Designing a minibinder against a winged helix-turn-helix transcriptional regulator from Actinomycetota

Target sequence: MSRAVGTTLTALEDSTRRGVVEALAERRMSAGELASQLDVTPAFLTRHLRVLRDARIVRASLDAGDQRRHVYELRPEPLHELRDWADDVAAFWRRQLAGFADHVETSSTSRSDRRVRGGRSARR

Starting binder sequence: SEEEEEERAIRLAKRLFEIAKRILEYLEKNNPGEAYELAKEFYELFEVEVEKLKSILGRFLRRR

Backbone model:
Amino acid sequence: MSRAVGTTLTALEDSTRRGVVEALAERRMSAGELASQLDVTPAFLTRHLRVLRDARIVRASLDAGDQRRHVYELRPEPLHELRDWADDVAAFWRRQLAGFADHVETSSTSRSDRRVRGGRSARR
Amino acid sequence: SEEEEEERAIRLAKRLFEIAKRILEYLEKNNPGEAYELAKEFYELFEVEVEKLKSILGRFLRRR
């Protein structure tokens, strides 16, 4: 698994961080707007926003009208990578299981003499 | 709750990722017959959790 996928999974474990990501999927927001929407304080979010930024799931930029106010926006690339990973892993496991089933049936001819296996069903 | 279920699904996906690599390396090397049965059980659990994860991601990506 790529380092980015593991980092993304860790960042999304926390329900507050999932709430931030969901809010930013709608539009860009300041920390104050996020805090208001999530019913928490901006101070509470500071650590969570840092985790999401370090995971590259969000980016911060300075507000054009107020250089001390950060506006956050979602970066979807790590989420696309995580979804692609999930699809790839499922496909990989299907191929490995099919390969294991074929190998077991070929190798287990001597083993299955003592025990019956539903090899045909297992291959499908 | 829904939030707790999502947190559990993500945590389980992370654990399954970390374990899957070690399981595959061990099973491929040591016993293909036992590898198949254990891998099948692991994949069935993993597939369920992956679908939960994809549902969560669908909410995040639906309009981006």

All structures and binding effects described here were predicted by computation, and none should be taken as an experimental result.

Trial 1. Asparagine in place of the binder's Ala20, with valine in place of Leu57: predicted binding improved over the starting design. Ala20, in the first helix, had only grazed the target's Trp93, whereas asparagine formed a hydrogen bond with it. In the second helix, the shorter Val57 kept hydrophobic contact with the target's Leu79 and Leu82 but no longer reached Arg83. The hydrogen bond was a plausible source of the gain, though neither mutation was tested alone. Both were carried forward in the running best.

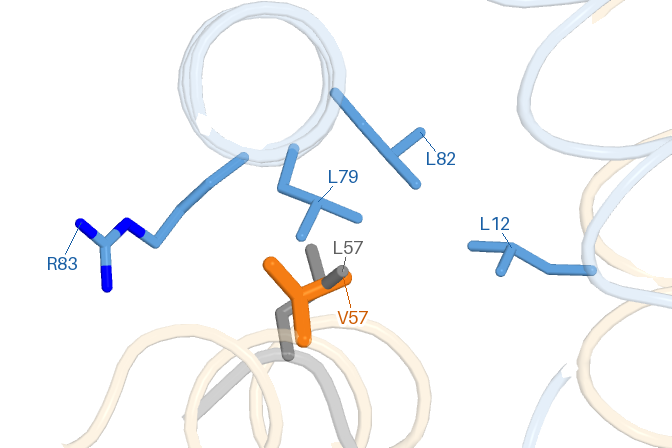
Valine (orange) in place of the binder's Leu57 (gray), with the target's Leu12, Leu79, Leu82 and Arg83 in blue. Here and below, any dashes link polar atoms that lie close in one sampled model; the text follows the consensus of the predictions, so the two can differ.

Trial 2. All told, the variant with glycine in place of Phe60 was predicted to bind far more weakly than the running best. At the end of the binder's second helix, the phenyl ring had rested against the target's Leu12, Arg18, Val21, Glu22 and Leu79. The variant could not be placed reliably on the target. Glycine has no side chain and tends to loosen helices, so it probably left this largely hydrophobic pocket empty. Phe60 stayed.

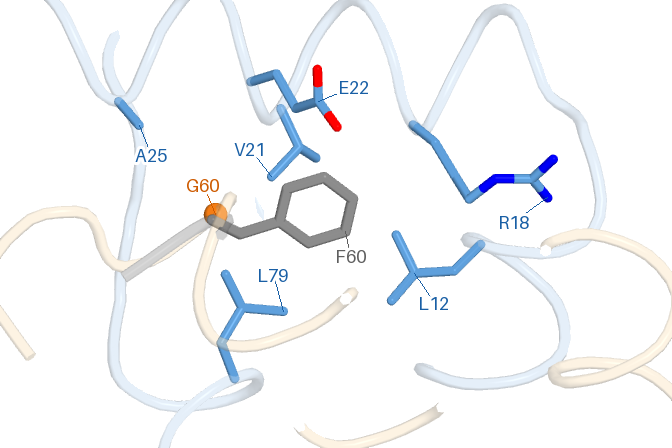
Glycine in place of Phe60, near the target's Leu12, Arg18, Val21, Glu22 and Leu79.

Trial 3. Our model estimated that glutamine in place of Glu3, together with arginine in place of Lys14, left binding about the same. In the binder's first helix, Gln3 kept a backbone hydrogen bond with the target's Arg18 and added further hydrogen bonding there, but lost contact with Ser15. Arg14, still positive, preserved the salt bridge to the target's Glu13, while a hydrogen bond to Thr10 became simple packing. These modest exchanges may have balanced out, and neither mutation was kept.

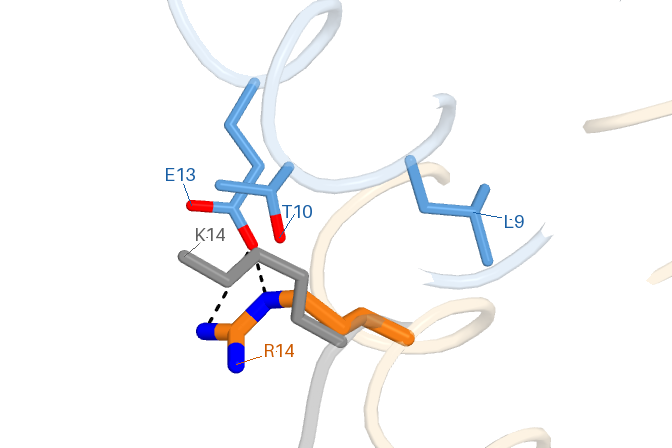
Arginine in place of Lys14, beside the target's Leu9, Thr10 and Glu13.

Trial 4. With tyrosine installed in place of Ile10, the design was predicted to be a far inferior binder. Ile10, in the first helix, had nestled among the target's Leu9, Leu12, Glu13 and Arg18. No trustworthy arrangement of the complex emerged with tyrosine, whose rigid ring and hydroxyl were probably too bulky for that space. The mutation was dropped.

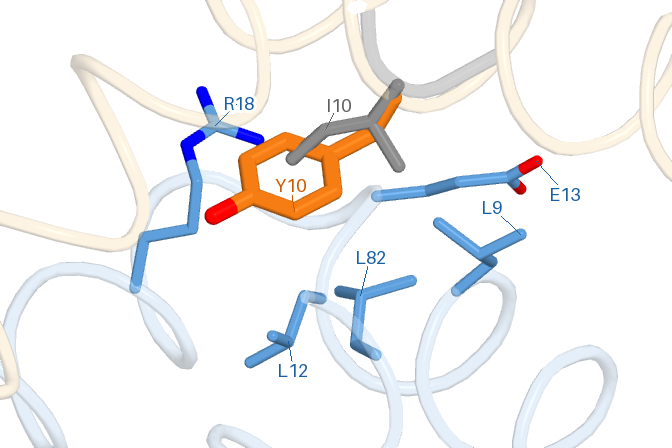
Tyrosine in place of Ile10, with the target's Leu9, Leu12, Glu13, Arg18 and Leu82.

Trial 5. Tyrosine in place of Leu53, with lysine in place of Arg62: predicted binding deteriorated sharply versus the running best. Leu53, in the binder's second helix, had lain against the target's Leu9 and Leu82, while Arg62, in the tail, had only brushed Ala25. The variant's position on the target was too uncertain to read new contacts. Crowding by tyrosine seemed likelier to blame than the conservative change in the tail, but the trial could not separate them. Both were discarded.

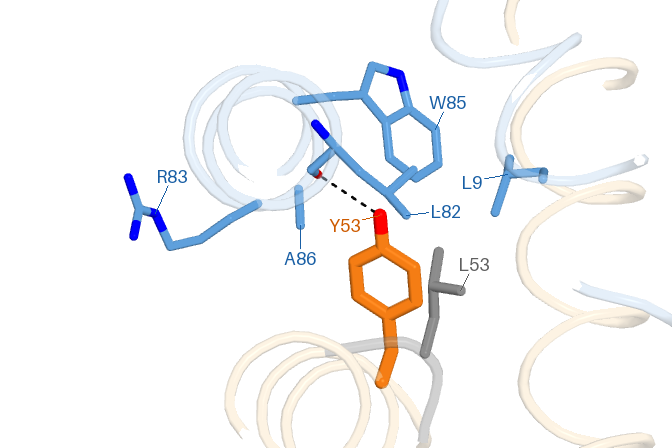
Tyrosine in place of Leu53, near the target's Leu9, Leu82, Arg83, Trp85 and Ala86.

Trial 6. All told, the variant with valine in place of Ile10 bound about as well as the running best in the prediction. Valine, one carbon smaller, still touched the target's Leu9, Leu12 and Glu13, though not Arg18. Taken with the tyrosine result, this suggested that the site suited a compact, branched hydrophobic side chain and tolerated a little spare room. Ile10 was retained.

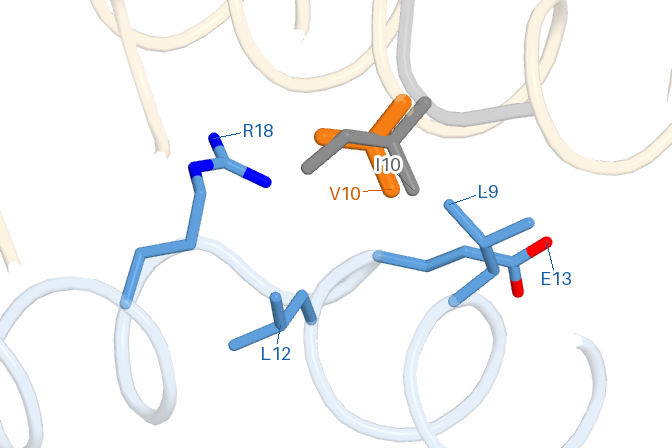
Valine in place of Ile10, among the target's Leu9, Leu12, Glu13 and Arg18.

Trial 7. Our model estimated that leucine in place of Tyr43 greatly boosted binding. In the binder's second helix, tyrosine had contacted the target's Ala90, Trp93, Arg94 and Leu97, with a hydrogen bond to Arg94. Leucine gave up that bond and the Trp93 contact but kept the rest. Nearby, the binder's Ala39 reached the target's Leu97, and its Tyr36 met Trp93 and hydrogen-bonded to Gln96. The smaller side chain may have let the helices settle together more closely, outweighing the lost bond. Leu43 joined the running best.

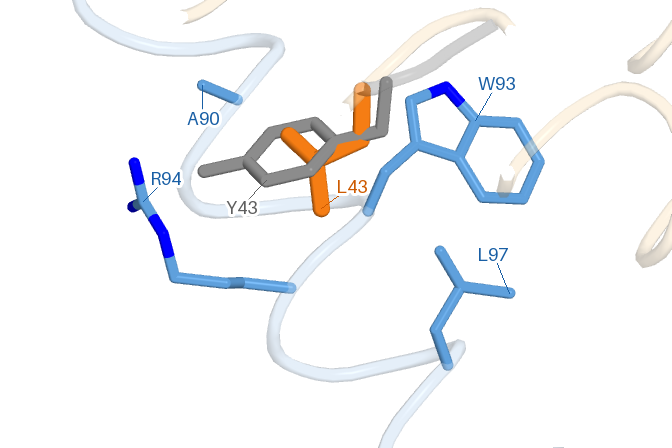
Leucine in place of Tyr43, facing the target's Ala90, Trp93, Arg94 and Leu97.

Trial 8. With histidine installed in place of Ile10, the design was expected to be a much poorer binder. Isoleucine had been sitting against the target's Leu9, Leu12 and Glu13, and the model found no dependable fit for the histidine variant. Histidine is smaller than tyrosine but likewise carries a flat ring with polar atoms, so shape and polarity may both have mattered beside the target's leucines. Ile10 again stayed.

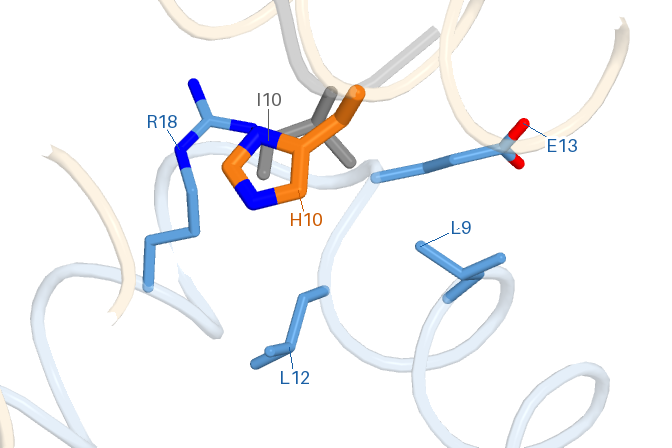
Histidine in place of Ile10, with the target's Leu9, Leu12, Glu13 and Arg18.

Trial 9. Methionine in place of Ile23: computed binding improved over the running best. Both side chains, projecting from the binder's first helix, leaned on the target's Trp93. The binder's Leu27 gained contact with the target's Phe92, while its Tyr36 lost Trp93 and Gln96 and its Lys40 lost Leu97. Flexible, sulfur-bearing methionine may have fitted the tryptophan ring better, although the contacts alone did not explain the gain. Met23 was carried forward.

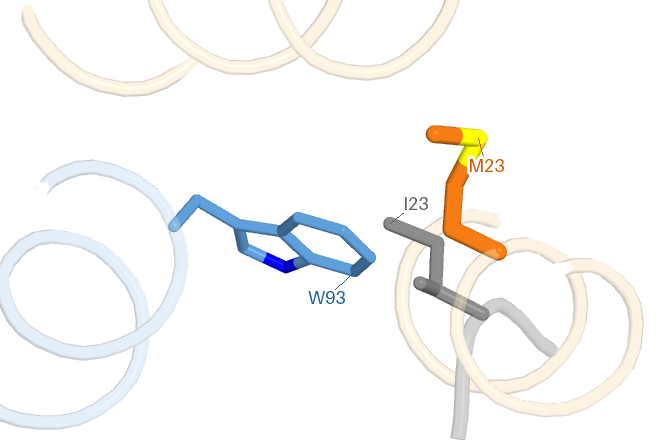
Methionine in place of Ile23, against the target's Trp93.

Trial 10. All told, the variant with lysine in place of Arg11 and glutamate in place of Gly33 was predicted to bind essentially no differently. Lys11, in the binder's first helix, lay against the target's Glu13 as arginine had, keeping a positive charge near that acid. In the second helix, Gly33 had made no consistent contact, whereas glutamate touched the target's Phe100. A charged side chain probably gained little from meeting an aromatic ring. Neither mutation was adopted.

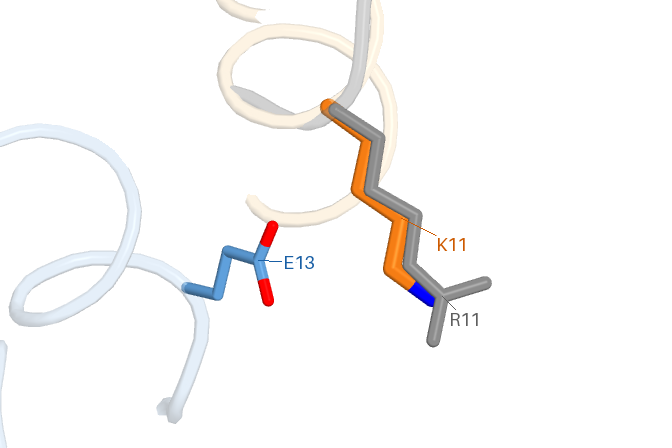
Lysine in place of Arg11, next to the target's Glu13.

Trial 11. Our model estimated that arginine in place of Phe17 made little difference to binding. Phe17, midway along the binder's first helix, had covered the target's Ser2, Val5, Gly6 and Trp85. Arginine lost Val5, kept Gly6 and Trp85, and hydrogen-bonded to Ser2, including its backbone. Its long stem and polar tip may have compensated for the missing ring. The running best kept Phe17.

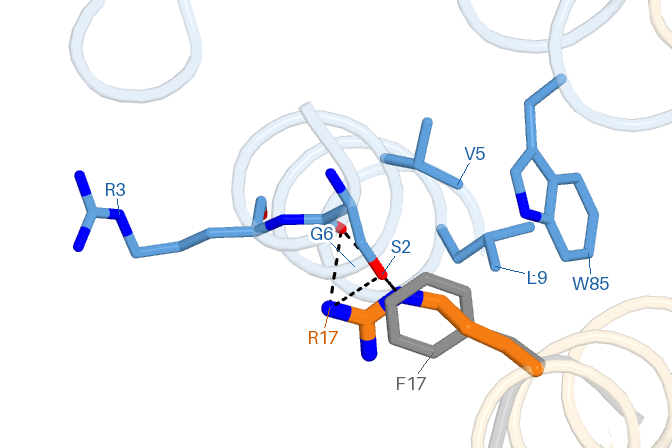
Arginine in place of Phe17, near the target's Ser2, Val5, Gly6 and Trp85.

Trial 12. With threonine installed in place of Glu3, the design was predicted to be a roughly equivalent binder. At the start of the first helix, threonine lost the contact with the target's Ser15 but preserved the backbone hydrogen bond with Arg18. That bond had also survived with glutamine, suggesting that the side chain here mattered little. Glu3 remained.

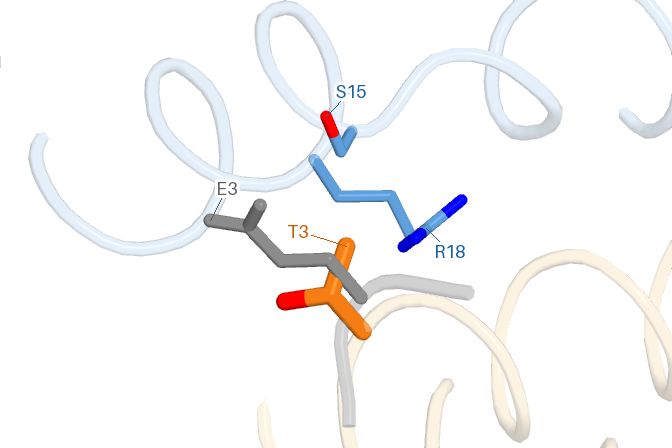
Threonine in place of Glu3, beside the target's Ser15 and Arg18.

Trial 13. Lysine in place of Arg11, this time alone: predicted binding held steady versus the running best. Lysine again maintained the contact with the target's Glu13, and the binder's Ala13 slipped away from the target's Leu9 at no evident cost. Either long, positive side chain appeared to serve, and Arg11 was left as it was.

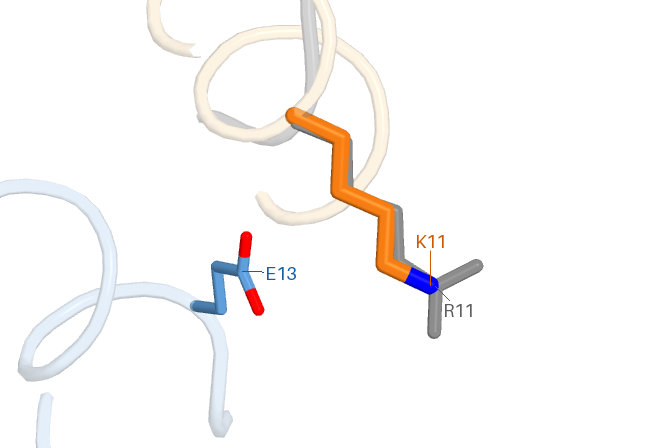
Lysine in place of Arg11 by the target's Glu13, with the earlier binder overlaid on the new pose.

Trial 14. All told, the variant with isoleucine in place of Phe42 was computed to bind far more weakly. From the binder's second helix, phenylalanine had spanned the target's Val89 and Trp93, but isoleucine reached only Trp93. The binder's Leu43 and Phe46 also lost the target's Ala90 and Ala86, respectively, and its Leu27 shifted from Phe92 to Phe100. The broad ring had probably helped seat this whole stretch of the interface, which hydrophobicity alone could not do. Phe42 was kept.

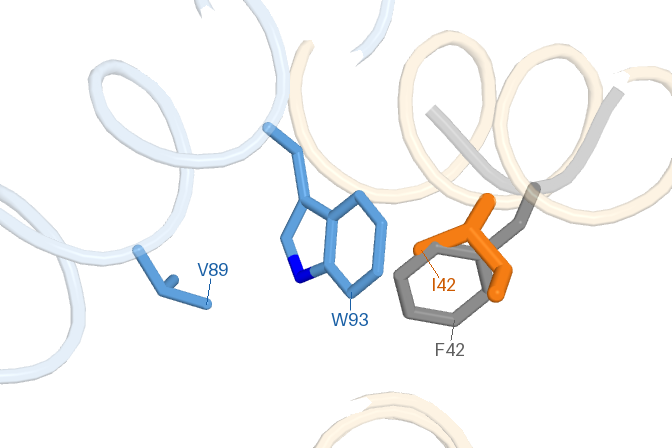
Isoleucine in place of Phe42, with the target's Val89 and Trp93.

Trial 15. Our model estimated that alanine in place of Arg64 did not appreciably change binding. Arginine, the binder's last residue, had held no lasting contact, and alanine only skimmed the target's Ala25 and Leu74. The tip of the tail seemed to contribute little, and the mutation was set aside.

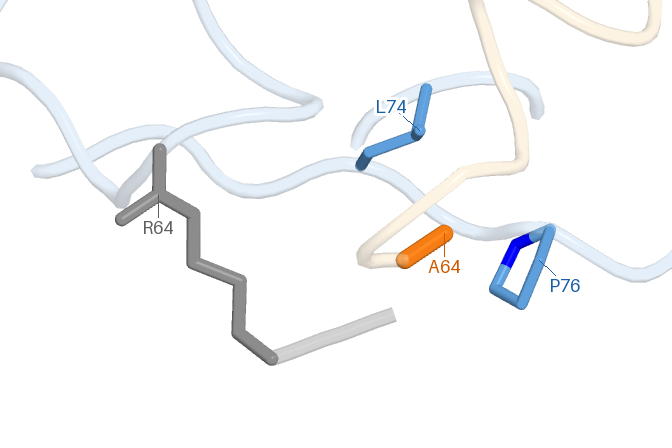
Alanine in place of Arg64 near the target's Leu74 and Pro76, with the earlier binder overlaid on the new pose.

Trial 16. With lysine installed in place of the binder's Leu12 and leucine in place of its Phe46, the design was expected to be a comparable binder. Position 12, in the first helix, stayed out of regular contact either way. In the second helix, Phe46 had touched the target's Trp85, Ala86, Val89 and Ala90, whereas leucine touched Val89 and Trp93. The binder's Leu53 picked up Trp85, so neighboring hydrophobic residues may have shared out the packing. Neither mutation was kept.

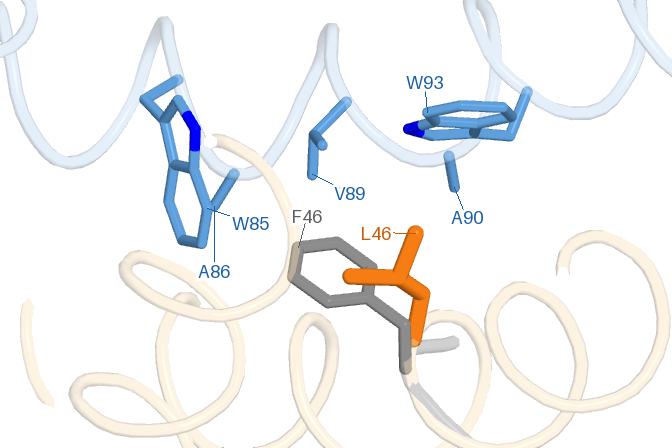
Leucine in place of Phe46, among the target's Trp85, Ala86, Val89, Ala90 and Trp93.

The best design overall came from trial 9 and carried Asn20, Met23, Leu43 and Val57. It was predicted to bind far better than the starting design, with a confidently modelled interface.

Final binder sequence: SEEEEEERAIRLAKRLFEINKRMLEYLEKNNPGEAYELAKEFLELFEVEVEKLKSIVGRFLRRR

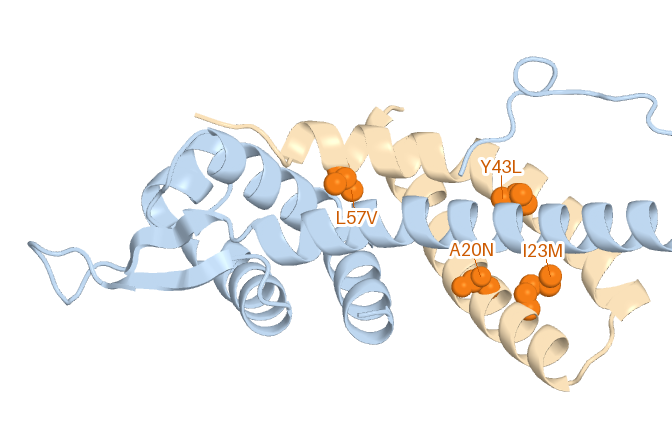
The final complex, with the target in pale blue, the binder in pale orange and the side chains that differ from the start as orange spheres.

Taken together, the predictions favored a mainly hydrophobic binder face. Against the target's helix from Val89 to Leu97, they favored phenylalanine at binder position 42, leucine over tyrosine at 43, and methionine at 23 beside the target's Trp93. Asn20 added a hydrogen bond to that tryptophan, though its benefit was seen only together with Val57. Toward the target's Leu9, Leu12 and Leu79, they favored a compact aliphatic residue at binder position 10, the phenyl ring at 60 and probably leucine at 53.

Complementary charges accompanied this packing in the final model: the binder's Glu6, Lys14, Glu47, Lys54 and Arg59 paired with the target's Arg18, Glu13, Arg94, Asp87 and Glu22, respectively, although the need for these pairs was not tested. Binder positions 3, 11, 17 and 64 tolerated the substitutions tried, as did 12, 14, 33 and 46 within paired mutations. The predictions argued against polar rings at 10, glycine at 60, isoleucine at 42 and, less certainly, tyrosine at 53.